# Substitutions in a minibinder against an AraC-type domain protein

## The starting design

The starting design was a helical minibinder of 88 residues, set against the strands and loops of an AraC-type arabinose-binding/dimerisation domain-containing protein from Bacteroidota. Every structure and binding effect described here was computed, not measured.

Target sequence: MIKAYKLYTGHDGHSHIQTGTVSQGIVNQATSIRFQESPPHSFYDWHNAPTEQYVITLSGTLEFETRTGKTFIVKPGDLLIALDTTGTAHKWKLIDDQPWKRIYVAFDPSQMNFIPDEQPQV

Starting binder sequence: GEKEEYMRKLRILLIQFLMDLEDEQQKASVKVPPKYEDASHQFYKEFSQKMIKYAKENAGKKSLEEIEKELRKILNEFIGEMKRRFLK

In silico complex, binder last:
């Protein structure tokens, strides 16, 4: 199973995460794909997702943080589902010595492929 | 159809510029003094909304080429104003 982190804006206006997986074998529609690389030791202070997107990490280990103080680690092979296009945002930094090589896949969030490990907080 | 293809291409174009805008904000944010972090982030948010609003208001009314030219103008304005306001 592919491990996924859903990063979303809660009712309190803060970014939150929910862990889960994606369904195997289902064809998913996507709007666009963008390839990107950031050099080793890159970071990006508080910002929102620019659009709803899957973020597929090919290289680099990232620590993400939300305003609630929650942190989580995204490793190569993990999926980030970035939905916090509003609210108090998140930040990230590379925590290994690799560049962050990733693929962004914009999609329609009404058709999101995500199976939560637990019931989502709304 | 031609209208569905236009709208699909428009959405891709907008996403491209929103992500380019974010990249410019990220590059600039390393240089922004801490006391201006909130103001520069708000400035970025205003330009993000300006791009979205422009694309939404002109969808179906302007060619993709015309929309691209205006989005690029907005992006270039952001870059110049970030330097002028926060990075001198």
């Amino acid at each position: 199973m592919i491990k996924a982190y859903k990063l979303y804006t809660g009712h309190d206006g803060h970014s939150h995460i929910q862990t889960g997986t994606v369904s195997q074998g289902i064809v998913n529609q996507a709007t666009s794909i963008r390839f990107q690389e950031s050099p080793p030791h890159s970071f990006y202070d508080w910002h929102n997702a620019p659009t709803e997107q899957y973020v597929i990490t090919l290289s680099g280990t990232l620590e993400f943080e939300t305003r609630t103080g929650k942190t989580f680690i995204v490793k190569p092979g993990d999926l980030l589902i970035a939905l916090d296009t509003t609210g108090t945002a998140h930040k990230w930094k590379l925590i290994d010595d690799q560049p962050w090589k990733r693929i962004y896949v914009a999609f329609d969030p009404s058709q999101m492929n995500f199976i939560p490990d637990e019931q989502p907080q709304v | 159809g031609e209208k569905e293809e236009y709208m699909r291409k428009l959405r891709i174009l907008l996403i491209q510029f929103l992500m380019d805008l974010e990249d410019e904000q990220q590059k600039a944010s390393v240089k922004v003094p801490p006391k201006y972090e909130d103001a520069s982030h708000q400035f970025y948010k205003e330009f993000s909304q300006k791009m979205i609003k422009y694309a939404k208001e002109n969808a179906g009314k302007k060619s993709l080429e015309e929309i691209e030219k205006e989005l690029r103008k907005i992006l270039n304005e952001f870059i110049g104003e970030m330097k002028r306001r926060f990075l001198k």

On binder helix 1, Arg11 and Ile15 lay against target Thr31, and Met19 against target Arg34 and Tyr104. Binder Asp20 and Asp23 formed salt bridges with target Arg34. Farther along, binder Glu22 and Gln26 met a target loop at Tyr44. Helix 2 faced the same loop, with binder His41 against target His47.

All substitutions were in the binder. Each mutant was made from, and compared with, the best design up to that point, called the template.

## Glutamate 37 to serine

Changing glutamate 37 to serine gave a predicted gain. The glutamate had held its negative charge near target Asp45, whereas serine hydrogen-bonded to that residue, probably relieving a repulsion. Binder Asp38 also gained a salt bridge with target Arg67, and binder His41 a hydrogen bond to target Asn48. This mutant became the template.

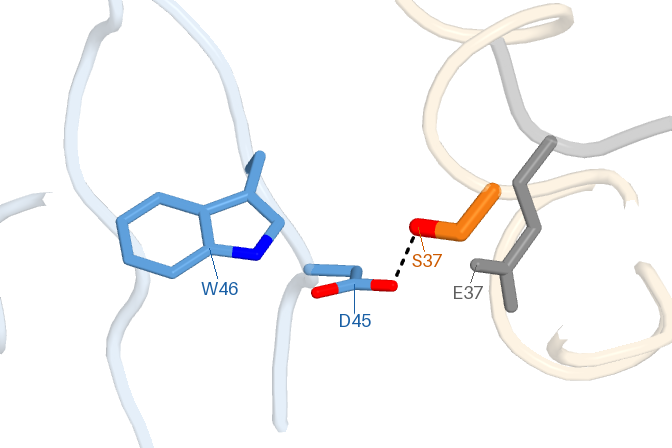
Glutamate 37 (gray) to serine (orange), with target Asp45 and Trp46 in blue. Only one of the repeated predictions is pictured each time, with dashes for its possible hydrogen bonds; the text follows the consensus of the predictions, so the two can differ.

## Glutamine 25 to tryptophan

Tryptophan in place of glutamine 25 brought a large predicted loss. The glutamine had rested on target Tyr44, but the mutant could not be placed reliably on the target. The bulky indole may not have fitted beside the loop.

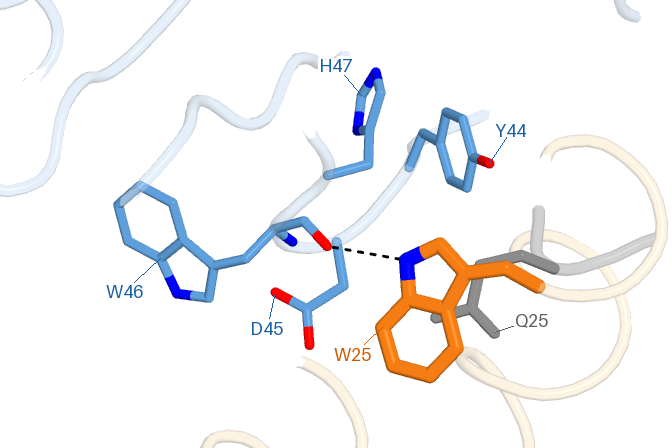
Glutamine 25 to tryptophan, with target Tyr44, Asp45, Trp46 and His47.

## Serine 29 to tyrosine

A predicted loss followed the change of serine 29 to tyrosine. Serine had touched target Tyr44, and the new ring reached target Phe43 and Asp45 as well. The wider contact brought no advantage and did not explain the loss.

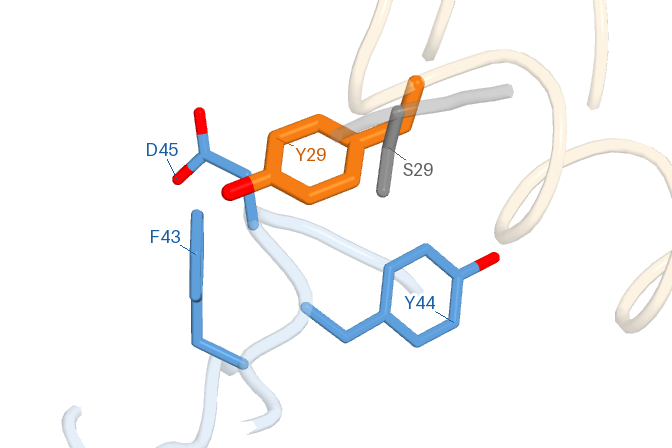
Serine 29 to tyrosine, beside target Phe43, Tyr44 and Asp45.

## Valine 30 to glutamine

The substitution of valine 30 to glutamine produced a predicted gain and was carried forward. Valine had only grazed target Phe43. The longer glutamine lay against target Ser42 and Phe43 and hydrogen-bonded to the latter's backbone. This apparently outweighed the loss of hydrogen bonds from the backbone of binder Glu22 to target Tyr44, and from binder His41 to target Asn48.

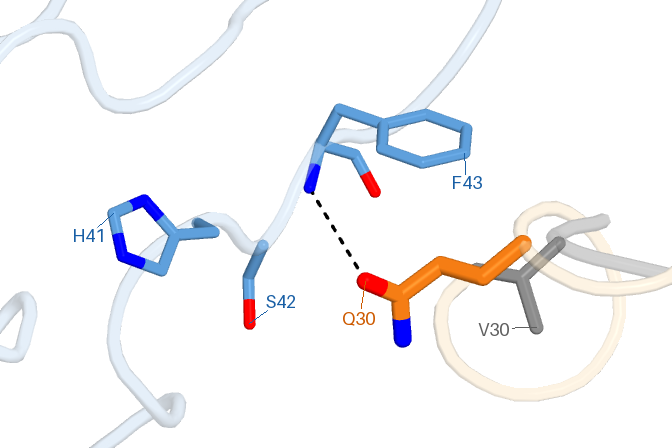
Valine 30 to glutamine, with target His41, Ser42 and Phe43.

## Methionine 19 to valine, glutamine 30 to isoleucine, serine 37 to histidine and histidine 41 to threonine

Together these substitutions caused a large predicted loss. In the template, binder Met19 had packed against target Arg34 and Tyr104, while binder Gln30, Ser37 and His41 had hydrogen-bonded to target Phe43, Asp45 and Trp46, respectively. No dependable arrangement emerged for the mutant, and no single change could be blamed.

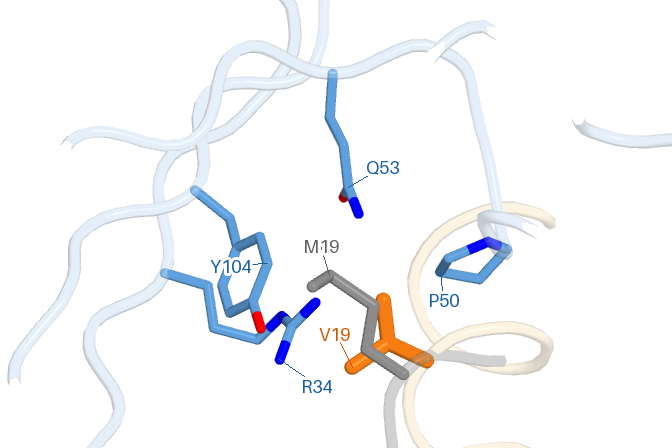
Methionine 19 to valine, with target Arg34, Pro50, Gln53 and Tyr104.

## Methionine 19 to glutamate

Changing only methionine 19 to glutamate gave a large predicted loss, and the binder's placement became uncertain. Methionine had offered a flexible, nonpolar surface to target Arg34 and Tyr104. Burying a carboxylate there probably cost more than the nearby arginine could repay.

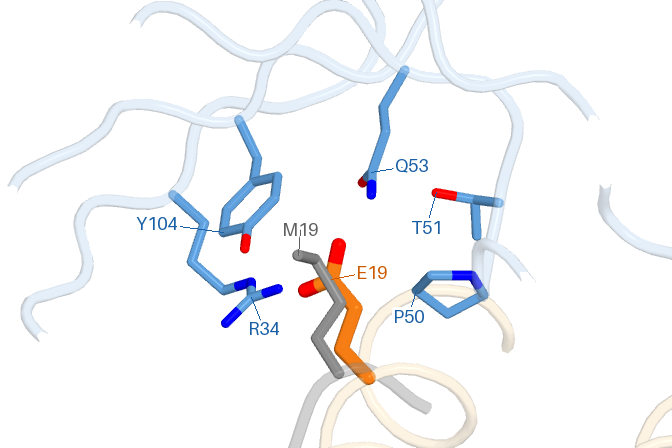
Methionine 19 to glutamate, near target Arg34, Pro50 and Tyr104.

## Arginine 11 to leucine

With leucine replacing arginine 11, the predicted loss was large. Both side chains lay against target Thr31, and the mutant even added contacts elsewhere, including binder Ile15 with target Ala106. The contacts left the result unexplained, although a polar residue may have suited this end of the interface better.

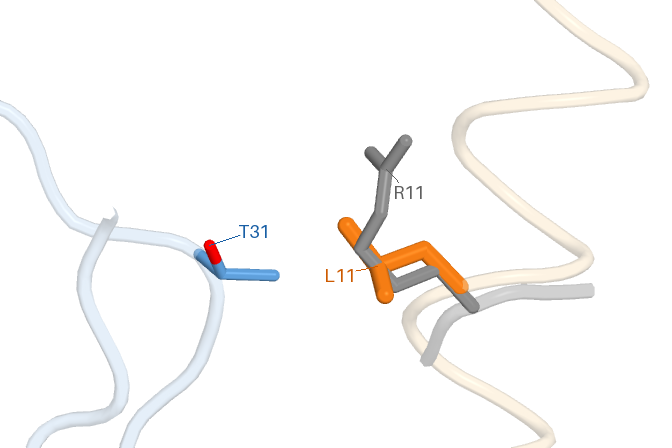
Arginine 11 to leucine, beside target Thr31.

## Aspartate 20 to lysine

The charge reversal of aspartate 20 to lysine led to a large predicted loss. Aspartate had formed a salt bridge with target Arg34, and the mutant had no trustworthy bound position. Lysine presumably turned an attraction into a repulsion.

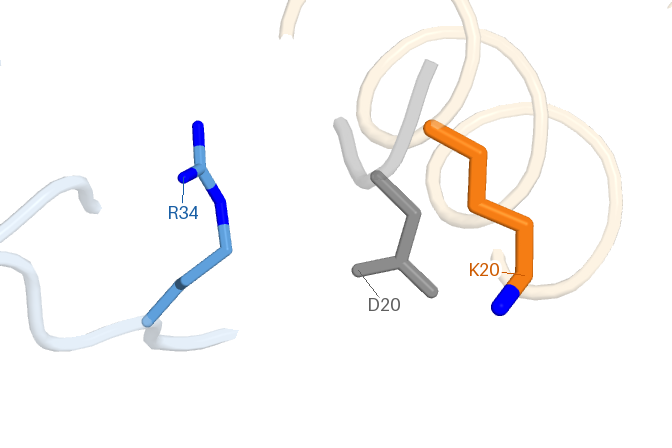
Aspartate 20 to lysine, beside target Arg34.

## Serine 29 to leucine, serine 37 to lysine, histidine 41 to tyrosine and tyrosine 44 to tryptophan

This combination came out as a predicted loss, although the new contacts looked reasonable. Binder Leu29 met target Tyr44 and Asp45, binder Lys37 formed a salt bridge with that aspartate, and binder Trp44 touched target Asn48. Binder Tyr41 hydrogen-bonded to target Asn48 and the backbone of target Gly87, in place of histidine's bond to the backbone of target Trp46. Binder Gln26 lost touch with target Trp92, but the contacts identified no clear cause.

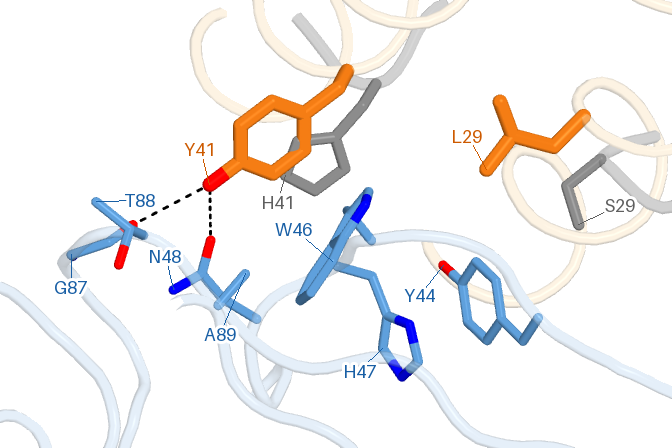
Histidine 41 to tyrosine and serine 29 to leucine, with target Tyr44, Trp46, Asn48 and Gly87.

## Arginine 11 to methionine, leucine 18 to histidine, aspartate 23 to asparagine and tyrosine 44 to tryptophan

A large predicted loss accompanied these substitutions. Binder Met11 and Asn23 preserved the contacts with target Thr31 and Gln36, binder His18 hydrogen-bonded to the backbone of target Pro50, and binder Trp44 met target Asn48. However, binder Asp20 lost its salt bridge with target Arg34, and binder Met19 left target Tyr104. These indirect changes may have mattered, but could not be traced to one substitution.

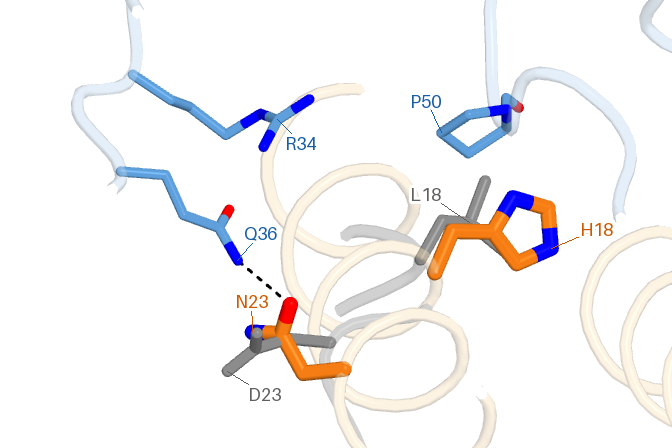
Aspartate 23 to asparagine and leucine 18 to histidine, with target Arg34, Gln36 and Pro50.

## Leucine 18 to glutamine, aspartate 23 to glutamate, glutamine 26 to arginine and tyrosine 44 to phenylalanine

The result for this mutant was a predicted loss. Binder Glu23 kept the hydrogen bond to target Gln36. Binder Arg26 still lay against target Tyr44 and Trp92, but lacked glutamine's bond to the backbone of target Phe43. Binder positions 18 and 44 gave up their faint contacts with target Pro50. Any of these changes could have contributed.

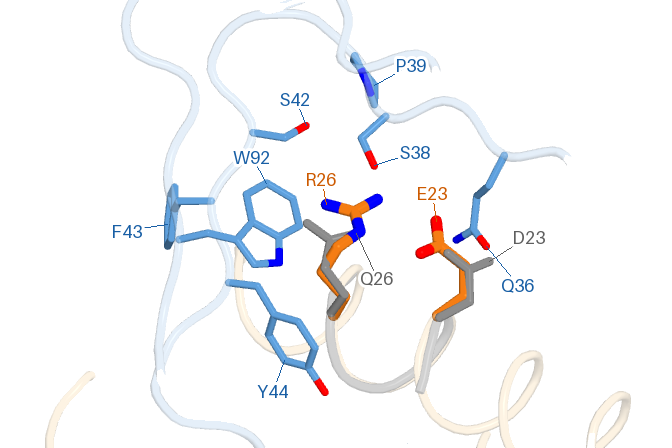
Glutamine 26 to arginine and aspartate 23 to glutamate, with target Gln36, Phe43, Tyr44 and Trp92.

## Isoleucine 15 to alanine

Shortening isoleucine 15 to alanine resulted in a large predicted loss. Isoleucine had rested on target Thr31, whereas alanine made no lasting contact. Binder Arg11 also left that threonine, and binder Met19 left target Tyr104, suggesting that the isoleucine helped seat this whole stretch of helix.

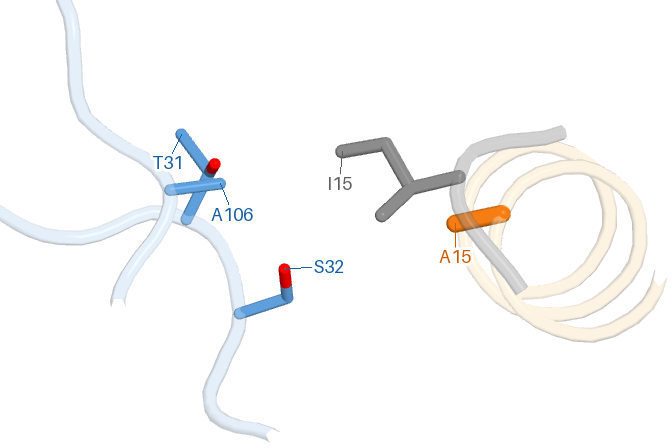
Isoleucine 15 to alanine, with target Thr31, Ser32 and Ala106.

## Glutamate 65 to lysine

Changing glutamate 65 to lysine left predicted binding essentially unchanged, and the template was retained. Neither residue, on helix 3, made a persistent contact with the target, which was probably why reversing the charge mattered so little.

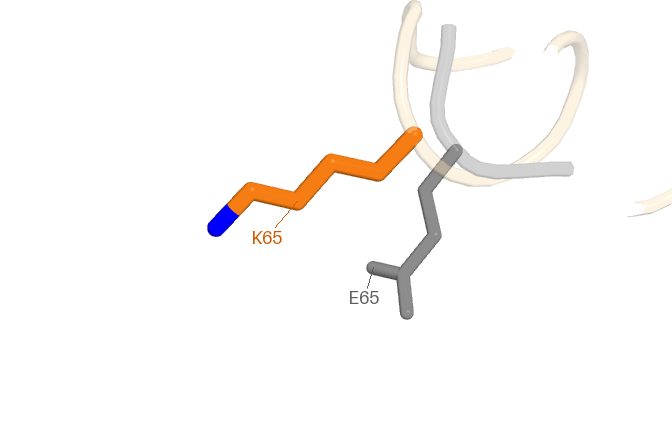
Glutamate 65 to lysine, with no target residue near enough to draw.

## Aspartate 23 to serine

Serine in place of aspartate 23 gave a large predicted loss. The template's aspartate had hydrogen-bonded to target Gln36, while serine only brushed target Gln36 and Arg34. The shorter reach, the missing negative charge near the arginine, or both may have been responsible.

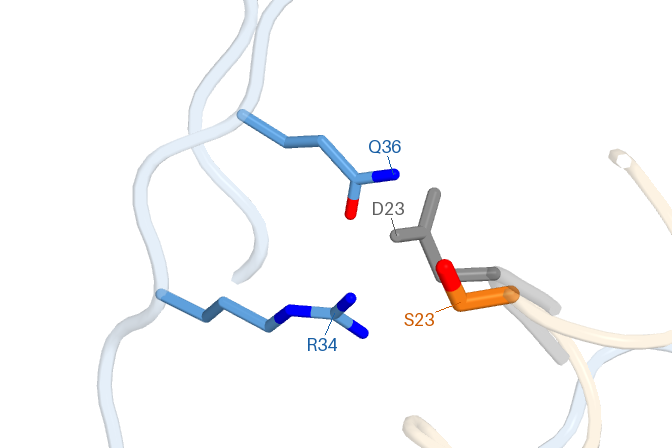
Aspartate 23 to serine, with target Arg34 and Gln36.

## Isoleucine 15 to threonine

For isoleucine 15 to threonine, the prediction was a large loss. Packing against target Thr31 gave way to a glancing contact with target Ser32. Threonine shares isoleucine's branching but is smaller and polar, so this mutant, like the alanine one, suggested a need for nonpolar bulk.

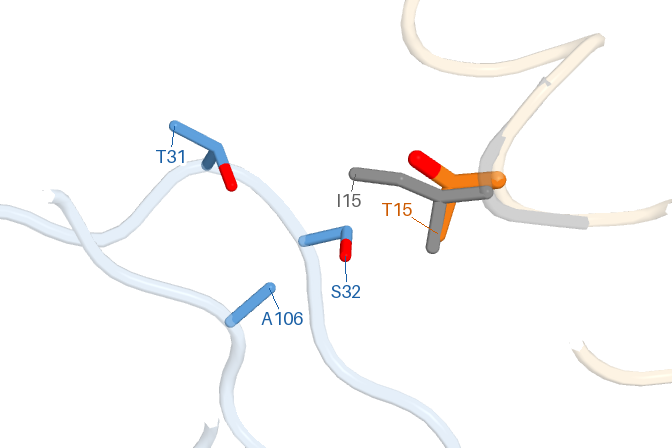
Isoleucine 15 to threonine, near target Thr31, Ser32 and Ala106.

## Serine 29 to valine

Changing serine 29 to valine incurred a large predicted loss. Serine had only skimmed the target loop in this template, whereas valine pressed against target Tyr44. Contacts with target Arg34 were added elsewhere, but binder Gln26 lost its hydrogen bond to the backbone of target Phe43. Taken with the tyrosine and leucine mutants, this suggested that extra bulk here disturbed the fit.

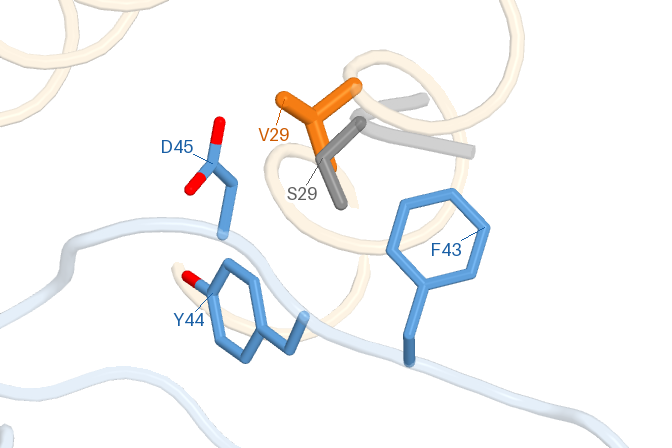
Serine 29 to valine, with target Phe43, Tyr44 and Asp45.

## Glutamine 25 to histidine

Histidine in place of glutamine 25 brought a large predicted gain, and the mutant became the template. Histidine kept the packing against target Tyr44 and added a hydrogen bond to it, a pairing of roles that probably suited its compact, polar ring. The backbone of binder Glu22 also bonded to that tyrosine, and binder Asp23 regained its salt bridge with target Arg34. Binder His41 lost its bond to the backbone of target Trp46.

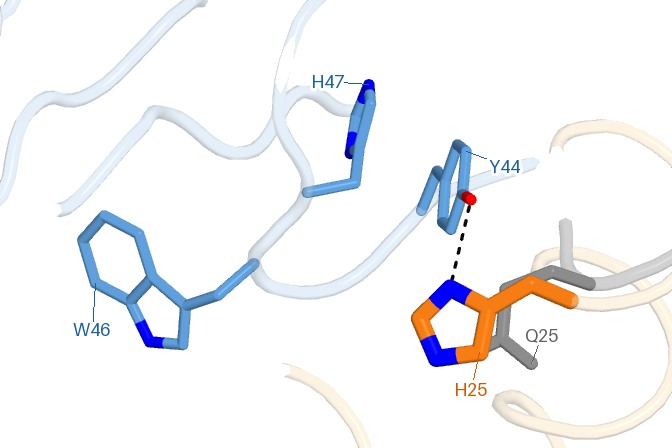
Glutamine 25 to histidine, with target Tyr44, Trp46 and His47.

## Arginine 11 to histidine, glutamate 22 to proline, aspartate 23 to glutamate and glutamine 30 to leucine

These substitutions jointly yielded a predicted gain, and all were carried forward. Binder His11 stayed against target Thr31. Binder Pro22 kept the backbone hydrogen bond to target Tyr44 and the packing against target Tyr44 and Pro50, but no longer reached target His47. Binder Glu23 only grazed target Arg34, Gln36 and Arg102, giving up aspartate's salt bridge and hydrogen bond. Binder Leu30 touched target Phe43 without glutamine's hydrogen bond. These sparser contacts did not explain the gain, and no one substitution could be credited.

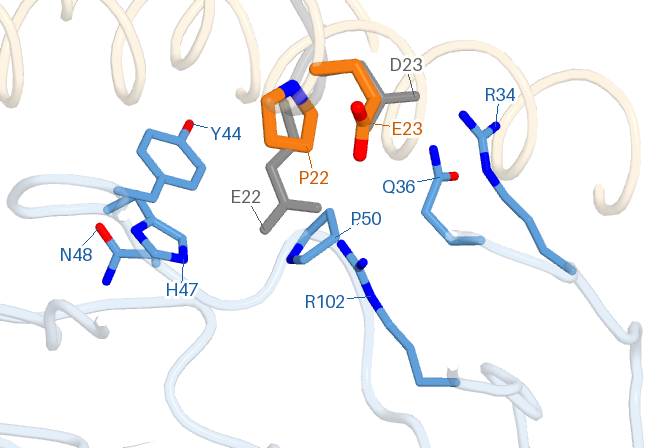
Glutamate 22 to proline and aspartate 23 to glutamate, with target Arg34, Gln36, Tyr44 and Pro50.

## Histidine 25 to phenylalanine

A large predicted loss followed the change of histidine 25 to phenylalanine. The new ring still lay against target Tyr44 but could not supply the hydrogen bond. Binder His41 also lost a hydrogen bond to target Arg67, and binder Tyr44 lost contact with target His47. Alongside the tryptophan mutant, this suggested that both size and polarity mattered here.

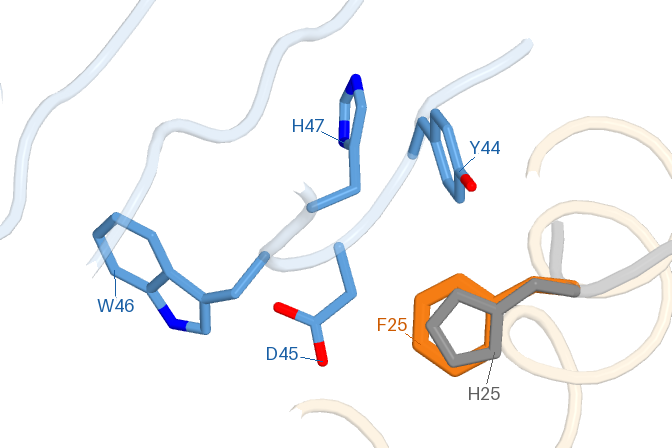
Histidine 25 to phenylalanine, with target Tyr44, Asp45, Trp46 and His47.

## The final design

The best design was the template that carried His11, Pro22, Glu23, His25, Leu30 and Ser37. It showed a large predicted gain over the start, and its interface was modelled with confidence.

Final binder sequence: GEKEEYMRKLHILLIQFLMDLPEEHQKASLKVPPKYSDASHQFYKEFSQKMIKYAKENAGKKSLEEIEKELRKILNEFIGEMKRRFLK

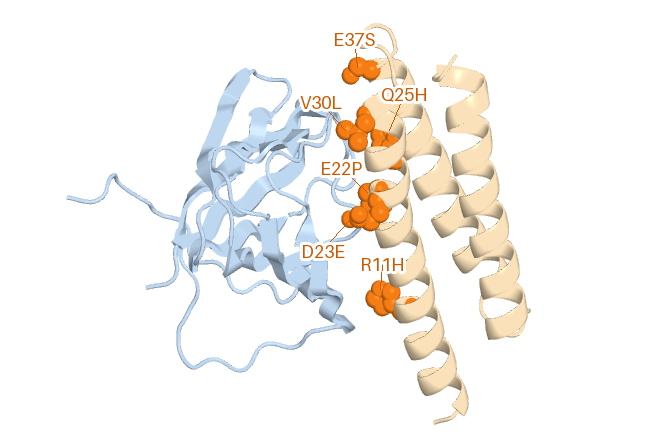
The final complex, with the target pale blue, the binder pale orange and side chains that differ from the start as orange spheres.

## What the predictions favored

Against the target's strands, the predictions favored nonpolar bulk on binder helix 1, with Ile15 on target Thr31 and Met19 among target Arg34, Pro50 and Tyr104. They also favored an acid at binder position 20, paired with target Arg34. The better designs held aspartate or glutamate at binder position 23, and arginine or histidine at position 11.

Around target Phe43 and Tyr44, the favored binder residues were a hydrogen-bonding histidine at 25, glutamine at 26, a small serine at 29 and a side chain longer than valine at 30. Binder Pro22 and Leu30, like His11 and Glu23, were supported only as part of a combination. On helix 2, serine at 37 suited target Asp45, while binder Asp38, His41, Tyr44 and Lys45 made polar contacts that were never tested individually.

On the binder, the predictions argued against shrinking position 15 or 23, enlarging position 29, or placing an acid at 19 or 37, a base at 20, leucine at 11, or a large nonpolar ring at 25. Added contacts alone were a poor guide to a predicted gain.